Q: The target is the gliding-motility protein MglA from unclassified Deltaproteobacteria.

Target sequence: MSTPLEILVYGPDDAGKRSNVGVCYESTSPQRRTGPIALLLGNGFARAYEVRPSLFRVTCPALRLTLLGSSQTPQSVRWELMRRAAGVLFVADSQRDRQNVNHRFLEDLELGLAASGREMAAVPLVLQYNKRDLRGAVGVEEMRTGLNPWFPLVPDFEAMAGVVHGPGVLDSLEGLVLRLG

Starting nanobody, numbered sequentially along its chain: QVQLVESGGGSVQAGGSLRLSCAASGRTLSGHRMAWFRQAPGKERENVAVILPSGGTTYYAESVKGRFTISRDNAKNTVYLQMNSLKPEDTAVYYCAATNRRGPSALKPESFDYWGQGTQVTVSS

Here is the predicted structure of the unmutated complex.
Amino acid sequence: MSTPLEILVYGPDDAGKRSNVGVCYESTSPQRRTGPIALLLGNGFARAYEVRPSLFRVTCPALRLTLLGSSQTPQSVRWELMRRAAGVLFVADSQRDRQNVNHRFLEDLELGLAASGREMAAVPLVLQYNKRDLRGAVGVEEMRTGLNPWFPLVPDFEAMAGVVHGPGVLDSLEGLVLRLG
Amino acid sequence: QVQLVESGGGSVQAGGSLRLSCAASGRTLSGHRMAWFRQAPGKERENVAVILPSGGTTYYAESVKGRFTISRDNAKNTVYLQMNSLKPEDTAVYYCAATNRRGPSALKPESFDYWGQGTQVTVSS
Repeated sequence: MSTPLEILVYGPDDAGKRSNVGVCYESTSPQRRTGPIALLLGNGFARAYEVRPSLFRVTCPALRLTLLGSSQTPQSVRWELMRRAAGVLFVADSQRDRQNVNHRFLEDLELGLAASGREMAAVPLVLQYNKRDLRGAVGVEEMRTGLNPWFPLVPDFEAMAGVVHGPGVLDSLEGLVLRLG
Repeated sequence: QVQLVESGGGSVQAGGSLRLSCAASGRTLSGHRMAWFRQAPGKERENVAVILPSGGTTYYAESVKGRFTISRDNAKNTVYLQMNSLKPEDTAVYYCAATNRRGPSALKPESFDYWGQGTQVTVSS
């Protein structure tokens, strides 16, 4: 069996990264999943979950879904995870007062990938506009304009990772798997 | 509207140090991503360093990592580049750049809206 592809689940604190991993993990049969796994990285750590999803419409390799270990993770640790990533699921918070922090985390992702010699346009990446269930969520077109400036657009998805069954989570991850080479 | 003015360039022997400053006028740049670029004769303009608006995240090109430090003083509307252990290969015109535009690349010249006129740095053997 080949080594799992490392998927970095990135984005602002409380944007729904853990809920995304939880939806994927719980939708995977117990025999096909393992975690949490602690990854020690210099002066910090990351948390990972290994899954072999069976519910995607496409053949899916084994994945390692990796999260930062704490909200105060140093730049060196964040950027090491970016260096290791085969693909990135970026989880953005749809709340109006969270749009600046979405942008800052996306800029940090770009710089961290560049530090490993990779352009963001060349890394498999999908954007998820999470928390669509909340009253006052910013419209998708407005978020797209602010977070998805590329041509062609990075694939983007709506999600409600915190509600029952996490609508949009598996669609986002499947979209990312399609971009893995 | 926005003017960026670099200063601090000059000639120095290899191993020496210089500190470049980029003062902004016409608009406060505290919310802007700031960068230094350089262009040597016969070469394309290349990114040297980037600093995000908060000042907590910095990026350096591999050729200058460990030797150069970018910093910002938002109260003075100024960004700095401290250049230590200079080499002849660092000889170039250095440009300050700024943007608050959300874009696909933090490193490419096309992603920056405001540019200074440049300051010459010459490092002799």

A: All structures and binding effects here are computed, not measured.

Q: If the binder carries P104I, is its binding predicted to get stronger?

A: No, predicted binding stays about the same. The binder's Pro104, in CDR3, makes a backbone hydrogen bond to target Trp150. Isoleucine only grazes target Glu110 and Trp150, and binder Ala106 stops resting against that glutamate. These losses appear to cost little, and the starting design remains the baseline.

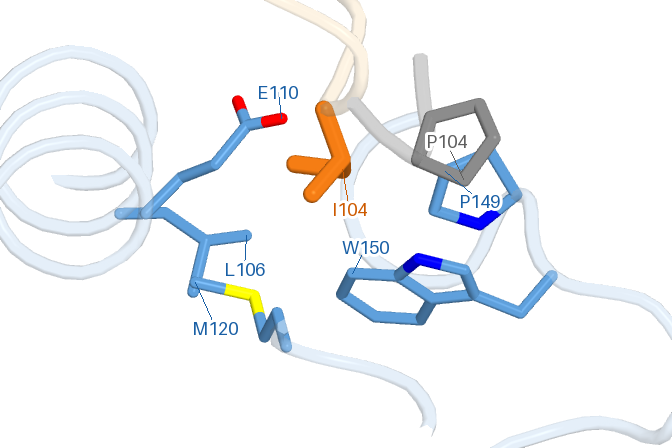
P104I near target Glu110, Pro149 and Trp150, with the old side chain gray, the new one orange and target residues blue. Each close-up shows one of several predicted models, with close polar atoms joined by dashes; the description keeps to bonds found in a majority of the models.

Q: Does P53K make the binder stickier?

A: No, it is predicted to be far less sticky. Pro53 in the binder's CDR2 lies against target Arg104, and with lysine the binder cannot be placed reliably. A positive charge beside arginine may be unwelcome, or the loop may need proline's rigidity.

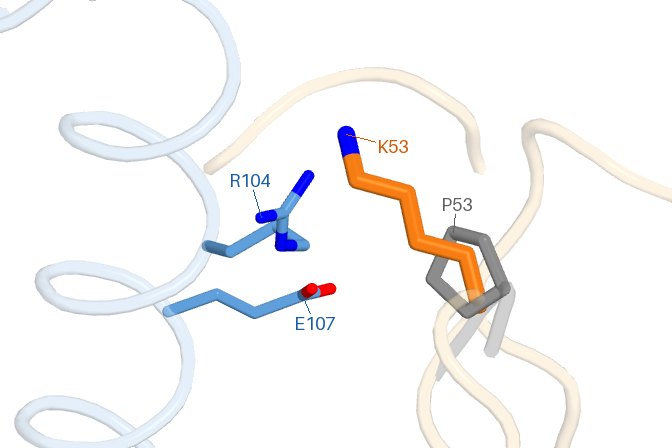
P53K with target Arg104 and Glu107.

Q: After S105V, does binding go down?

A: Yes, predicted binding drops sharply. Ser105 in CDR3 makes a backbone hydrogen bond to target Glu110, while the valine variant finds no convincing fit. Valine has the same backbone groups, so its branched side chain may disturb the loop shape that presents them.

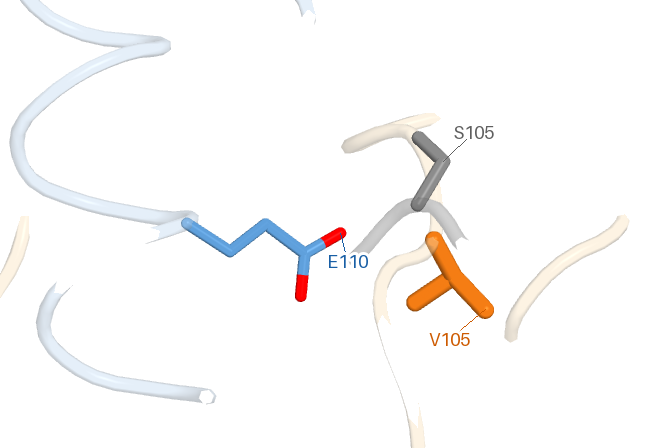
S105V beside target Glu110.

Q: Does S105E compromise recognition of the target?

A: Yes, modelled recognition is severely compromised. No dependable arrangement replaces the one linking binder Ser105 to target Glu110. Repulsion between glutamates is plausible, but neutral valine also fares badly, suggesting a need for serine's small size or hydroxyl.

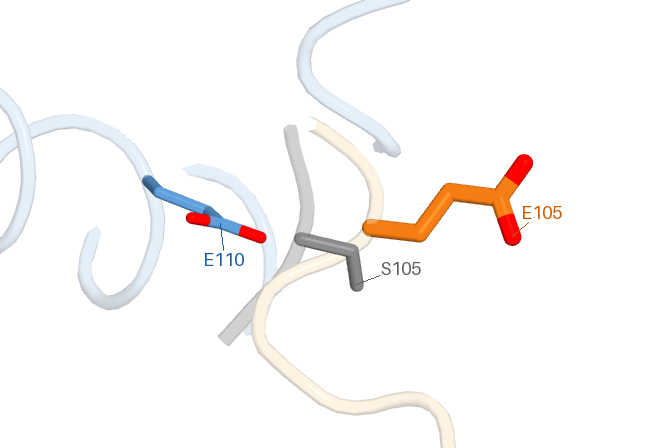
S105E beside target Glu110, with the variant laid onto the earlier design's pose.

Q: Does the P53F variant bind less or more avidly than the baseline?

A: Far less avidly, by prediction. Binder Pro53's contact with target Arg104 gives way to an uncertain complex. Phenylalanine is uncharged, so added bulk or the loss of proline's backbone constraint explains both changes here better than charge does.

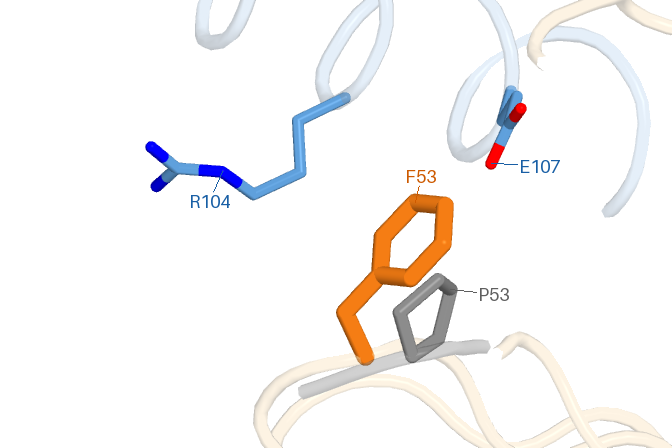
P53F with target Arg104 and Glu107.

Q: If the binder carries R102Q, does binding get stronger?

A: No, it is expected to weaken greatly. Arg102 in CDR3 leans against target His103, and with the shorter, neutral glutamine the binder has no clear placement. Arginine's reach, charge or flat guanidinium group could each matter.

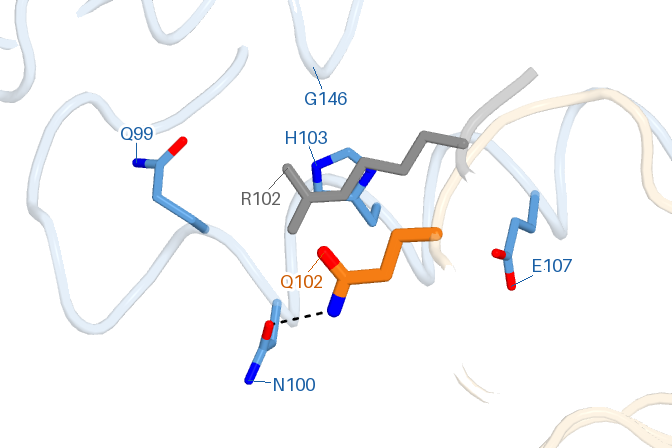
R102Q near target Asn100, His103 and Gly146.

Q: Does R102K make it stickier?

A: No, it is computed to be much less sticky. Lysine preserves the charge, yet the complex is again poorly defined. Charge alone therefore seems insufficient, and arginine's shape against target His103 or its hydrogen-bonding ability may be needed.

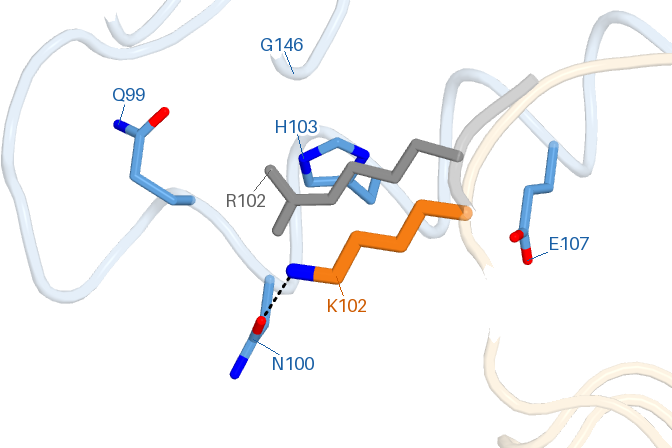
R102K near target Asn100, His103 and Gly146.

Q: With P104V, does binding go down?

A: No, predicted binding goes up, and this variant becomes the baseline. Binder Val104 gives up proline's backbone bond to target Trp150 and merely brushes target Glu110. However, binder Arg102 gains hydrogen bonds to target His103 and the Gly146 backbone, and binder Pro53 settles against target Glu107.

The salt bridge from binder Arg33 to target Glu107 disappears, as do binder Ala106's contacts with target Glu110. Valine may help by letting CDR3 resettle, though the contacts do not explain why the similar isoleucine brings no gain.

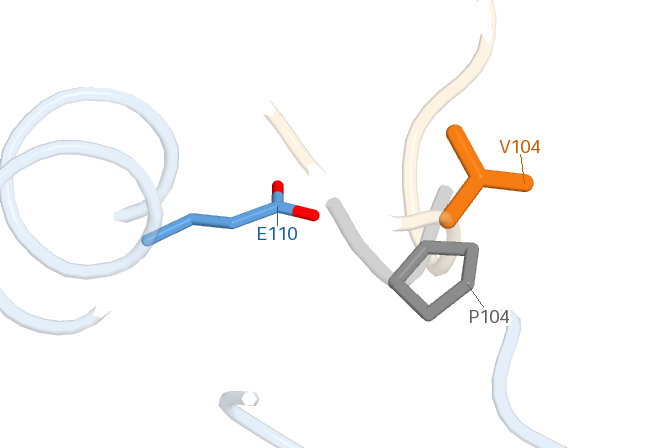
P104V beside target Glu110, with the old binder laid onto the new pose.

Q: Does adding T57Y compromise recognition?

A: Yes, predicted recognition suffers badly. Thr57 in CDR2 sits against target Trp79 and hydrogen-bonds to target Asp108. With tyrosine, no trustworthy binding arrangement emerges. Its hydroxyl lies much farther from the backbone, on a ring that may be too large for this spot.

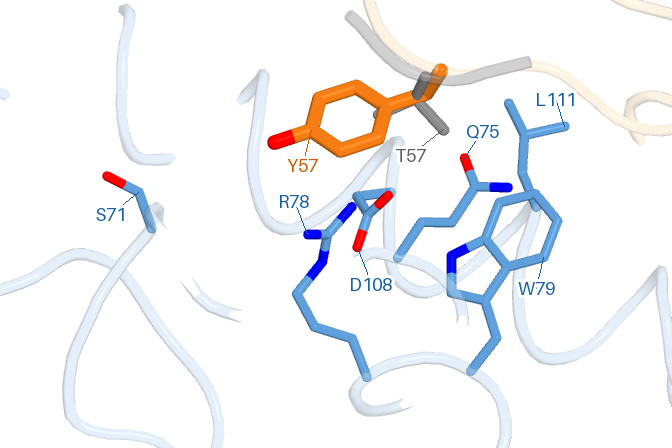
T57Y among target Arg78, Trp79, Asp108 and Leu111.

Q: Does the Y59S variant bind less or more avidly than the baseline?

A: Much less avidly, as modelled. Tyr59 in CDR2 covers a hydrophobic patch formed by target Trp79, Leu111 and Ala115, whereas the serine variant has no settled position. Serine keeps a hydroxyl but lacks the ring, which suggests that burying this patch is important.

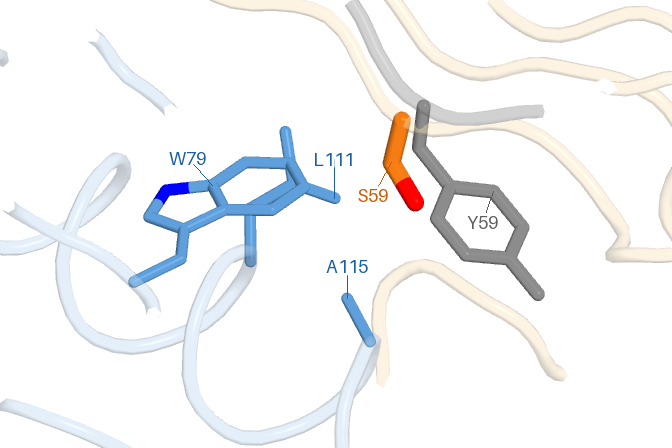
Y59S with target Trp79, Leu111 and Ala115.

Q: If the binder carries P53N, does binding get stronger?

A: No, it is predicted to weaken. In the baseline, binder Pro53 rests on target Glu107, but asparagine makes no lasting contact. Binder Arg33 regains its salt bridge to target Glu107, and binder Ala106 its backbone bond to target Glu110. Against that, binder Arg102 and Ser105 lose their hydrogen bonds to target Gly146 and Glu119, respectively. Removing this proline seems to affect even the neighboring loops.

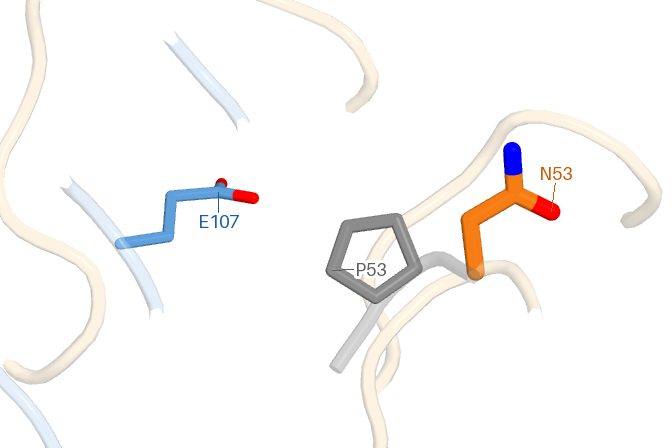
P53N beside target Glu107.

Q: Does P53R make the binder stickier?

A: No, the prediction is that it becomes less sticky. Binder Arg53 replaces proline's packing with a salt bridge to target Glu107, and binder Arg33 gains bridges to target Glu107 and Glu110. These attractive contacts do not explain the decline. Exposed charge pairs may simply fail to repay the loss of a compact, rigid residue.

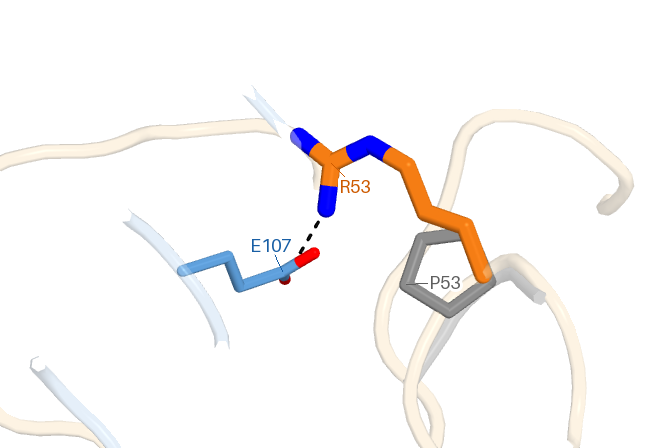
P53R beside target Glu107.

Q: After G103Y, does binding go down?

A: No, computed binding stays about level. Gly103 in CDR3 only skims target Glu110, Pro149 and Trp150. Tyrosine nestles among target His103, Leu106, Glu107, Met120, Leu147, Pro149 and Trp150, hydrogen-bonding to that histidine and, through its backbone, to target Glu110. Binder Arg33 and Lys108 also gain salt bridges to target Glu110 and Glu119, respectively.

Meanwhile, binder Pro53 loses its packing against target Glu107, and binder Arg102 its bond to target Gly146. Those losses, or the loss of glycine's flexibility, may offset the added contact. The baseline still carries only P104V.

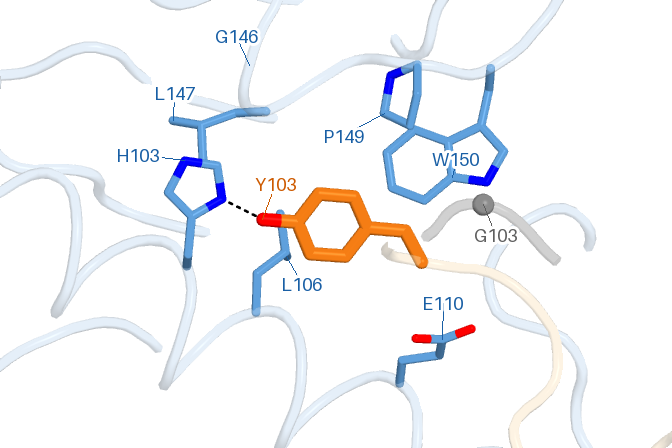
G103Y among target His103, Leu106, Glu110, Leu147, Pro149 and Trp150.

Q: Does S111N compromise recognition?

A: No, predicted recognition improves, and the change joins P104V in the baseline. Neither serine nor asparagine at this CDR3 position touches the target consistently, so the effect is presumably indirect. Binder Arg33 now lies against target Glu107 and forms a salt bridge with target Glu110, while binder Thr57 hydrogen-bonds to target Arg78.

In exchange, binder Pro53 and Ala106 ease off target Glu107 and Leu111, respectively, and binder Ser105 loses its bond to target Glu119. The contacts leave it unclear why this trade is favorable.

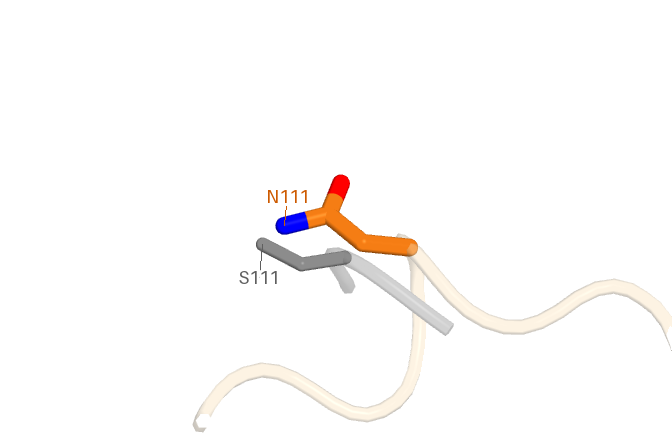
S111N, with no target residue close enough to be drawn.

Q: Does the P53Y variant bind less or more avidly than the baseline?

A: It is expected to bind far less avidly. Binder Pro53 now has only a glancing contact with target Glu107, yet tyrosine leaves the binder's placement in doubt. Lysine, phenylalanine, asparagine and arginine also fall short here, which points to proline shaping CDR2 more than gripping the target.

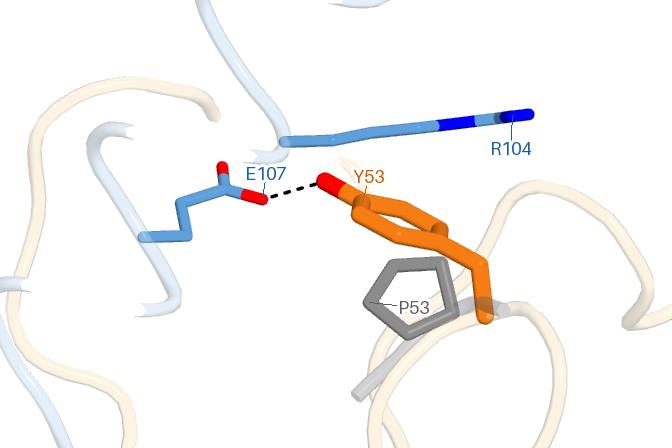
P53Y with target Arg104 and Glu107.

Q: If the binder carries L52Y, does binding get stronger?

A: Yes, predicted binding gets much stronger, and the change is kept. Leu52 in CDR2 contacts target Glu107, Asp108 and Leu111. Tyrosine lies against target Glu107, Glu110 and Leu111 and hydrogen-bonds to Glu110. A ring with a polar tip seems well suited to a helix that mixes hydrophobic and acidic side chains.

The binder also shifts on the target. Its Ser54 and Thr57 gain hydrogen bonds to target Glu107, while Thr57 loses its bond to target Arg78. Binder Arg33 and Val50 lose their packing against target Glu107 and Leu111, respectively. The benefit may come from this whole rearrangement.

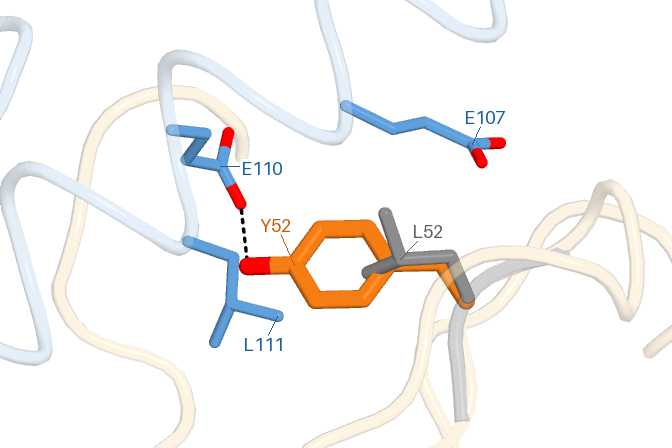
L52Y with target Glu107, Glu110 and Leu111, with the old binder laid onto the new pose.

Q: Which design is best overall?

A: P104V+S111N+L52Y, which has a confidently modelled interface and is predicted to bind far better than the starting nanobody.

Its sequence: QVQLVESGGGSVQAGGSLRLSCAASGRTLSGHRMAWFRQAPGKERENVAVIYPSGGTTYYAESVKGRFTISRDNAKNTVYLQMNSLKPEDTAVYYCAATNRRGVSALKPENFDYWGQGTQVTVSS

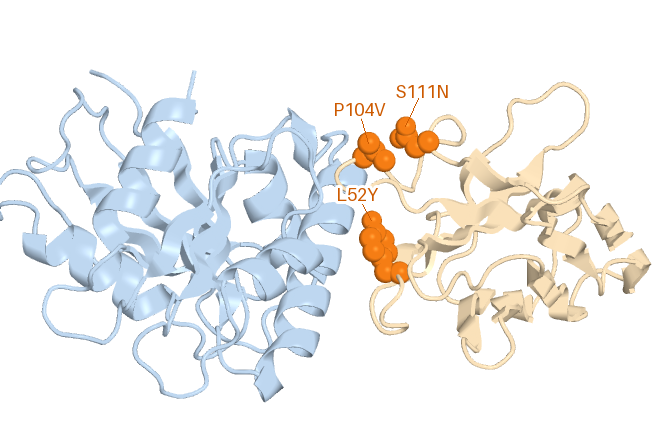
The whole final complex, with the target pale blue, the binder pale orange and the side chains that differ from the start as orange spheres.

Q: What does this target want from a binder?

A: The predictions favor aromatic cover for its hydrophobic patch and polar partners for the adjacent glutamates. Binder Tyr59 covers target Trp79 and Leu111, while binder Tyr52 spans target Leu111 and Glu110. Arg33 in CDR1 pairs with that same glutamate, and the binder's small hydroxyl-bearing Ser54 and Thr57 hydrogen-bond to target Glu107.

In CDR3, they favor arginine at 102, valine at 104, serine at 105 and asparagine at 111. In the final complex, binder Arg102 engages target Gly146, Pro149 and Trp150, and the others all reach target Glu119. Glycine suffices at binder position 103, where its backbone bonds to target Glu110, Met120 and Ala121. Binder Leu107 adds hydrophobic contact with target Ala114 and Ala115.

On the binder, the predictions argue against replacing Pro53, enlarging Thr57 or Ser105, removing Tyr59's ring, or swapping Arg102 even for lysine, although those trials all precede the shift in pose. Extra salt bridges or broader contact do not by themselves ensure better predicted binding.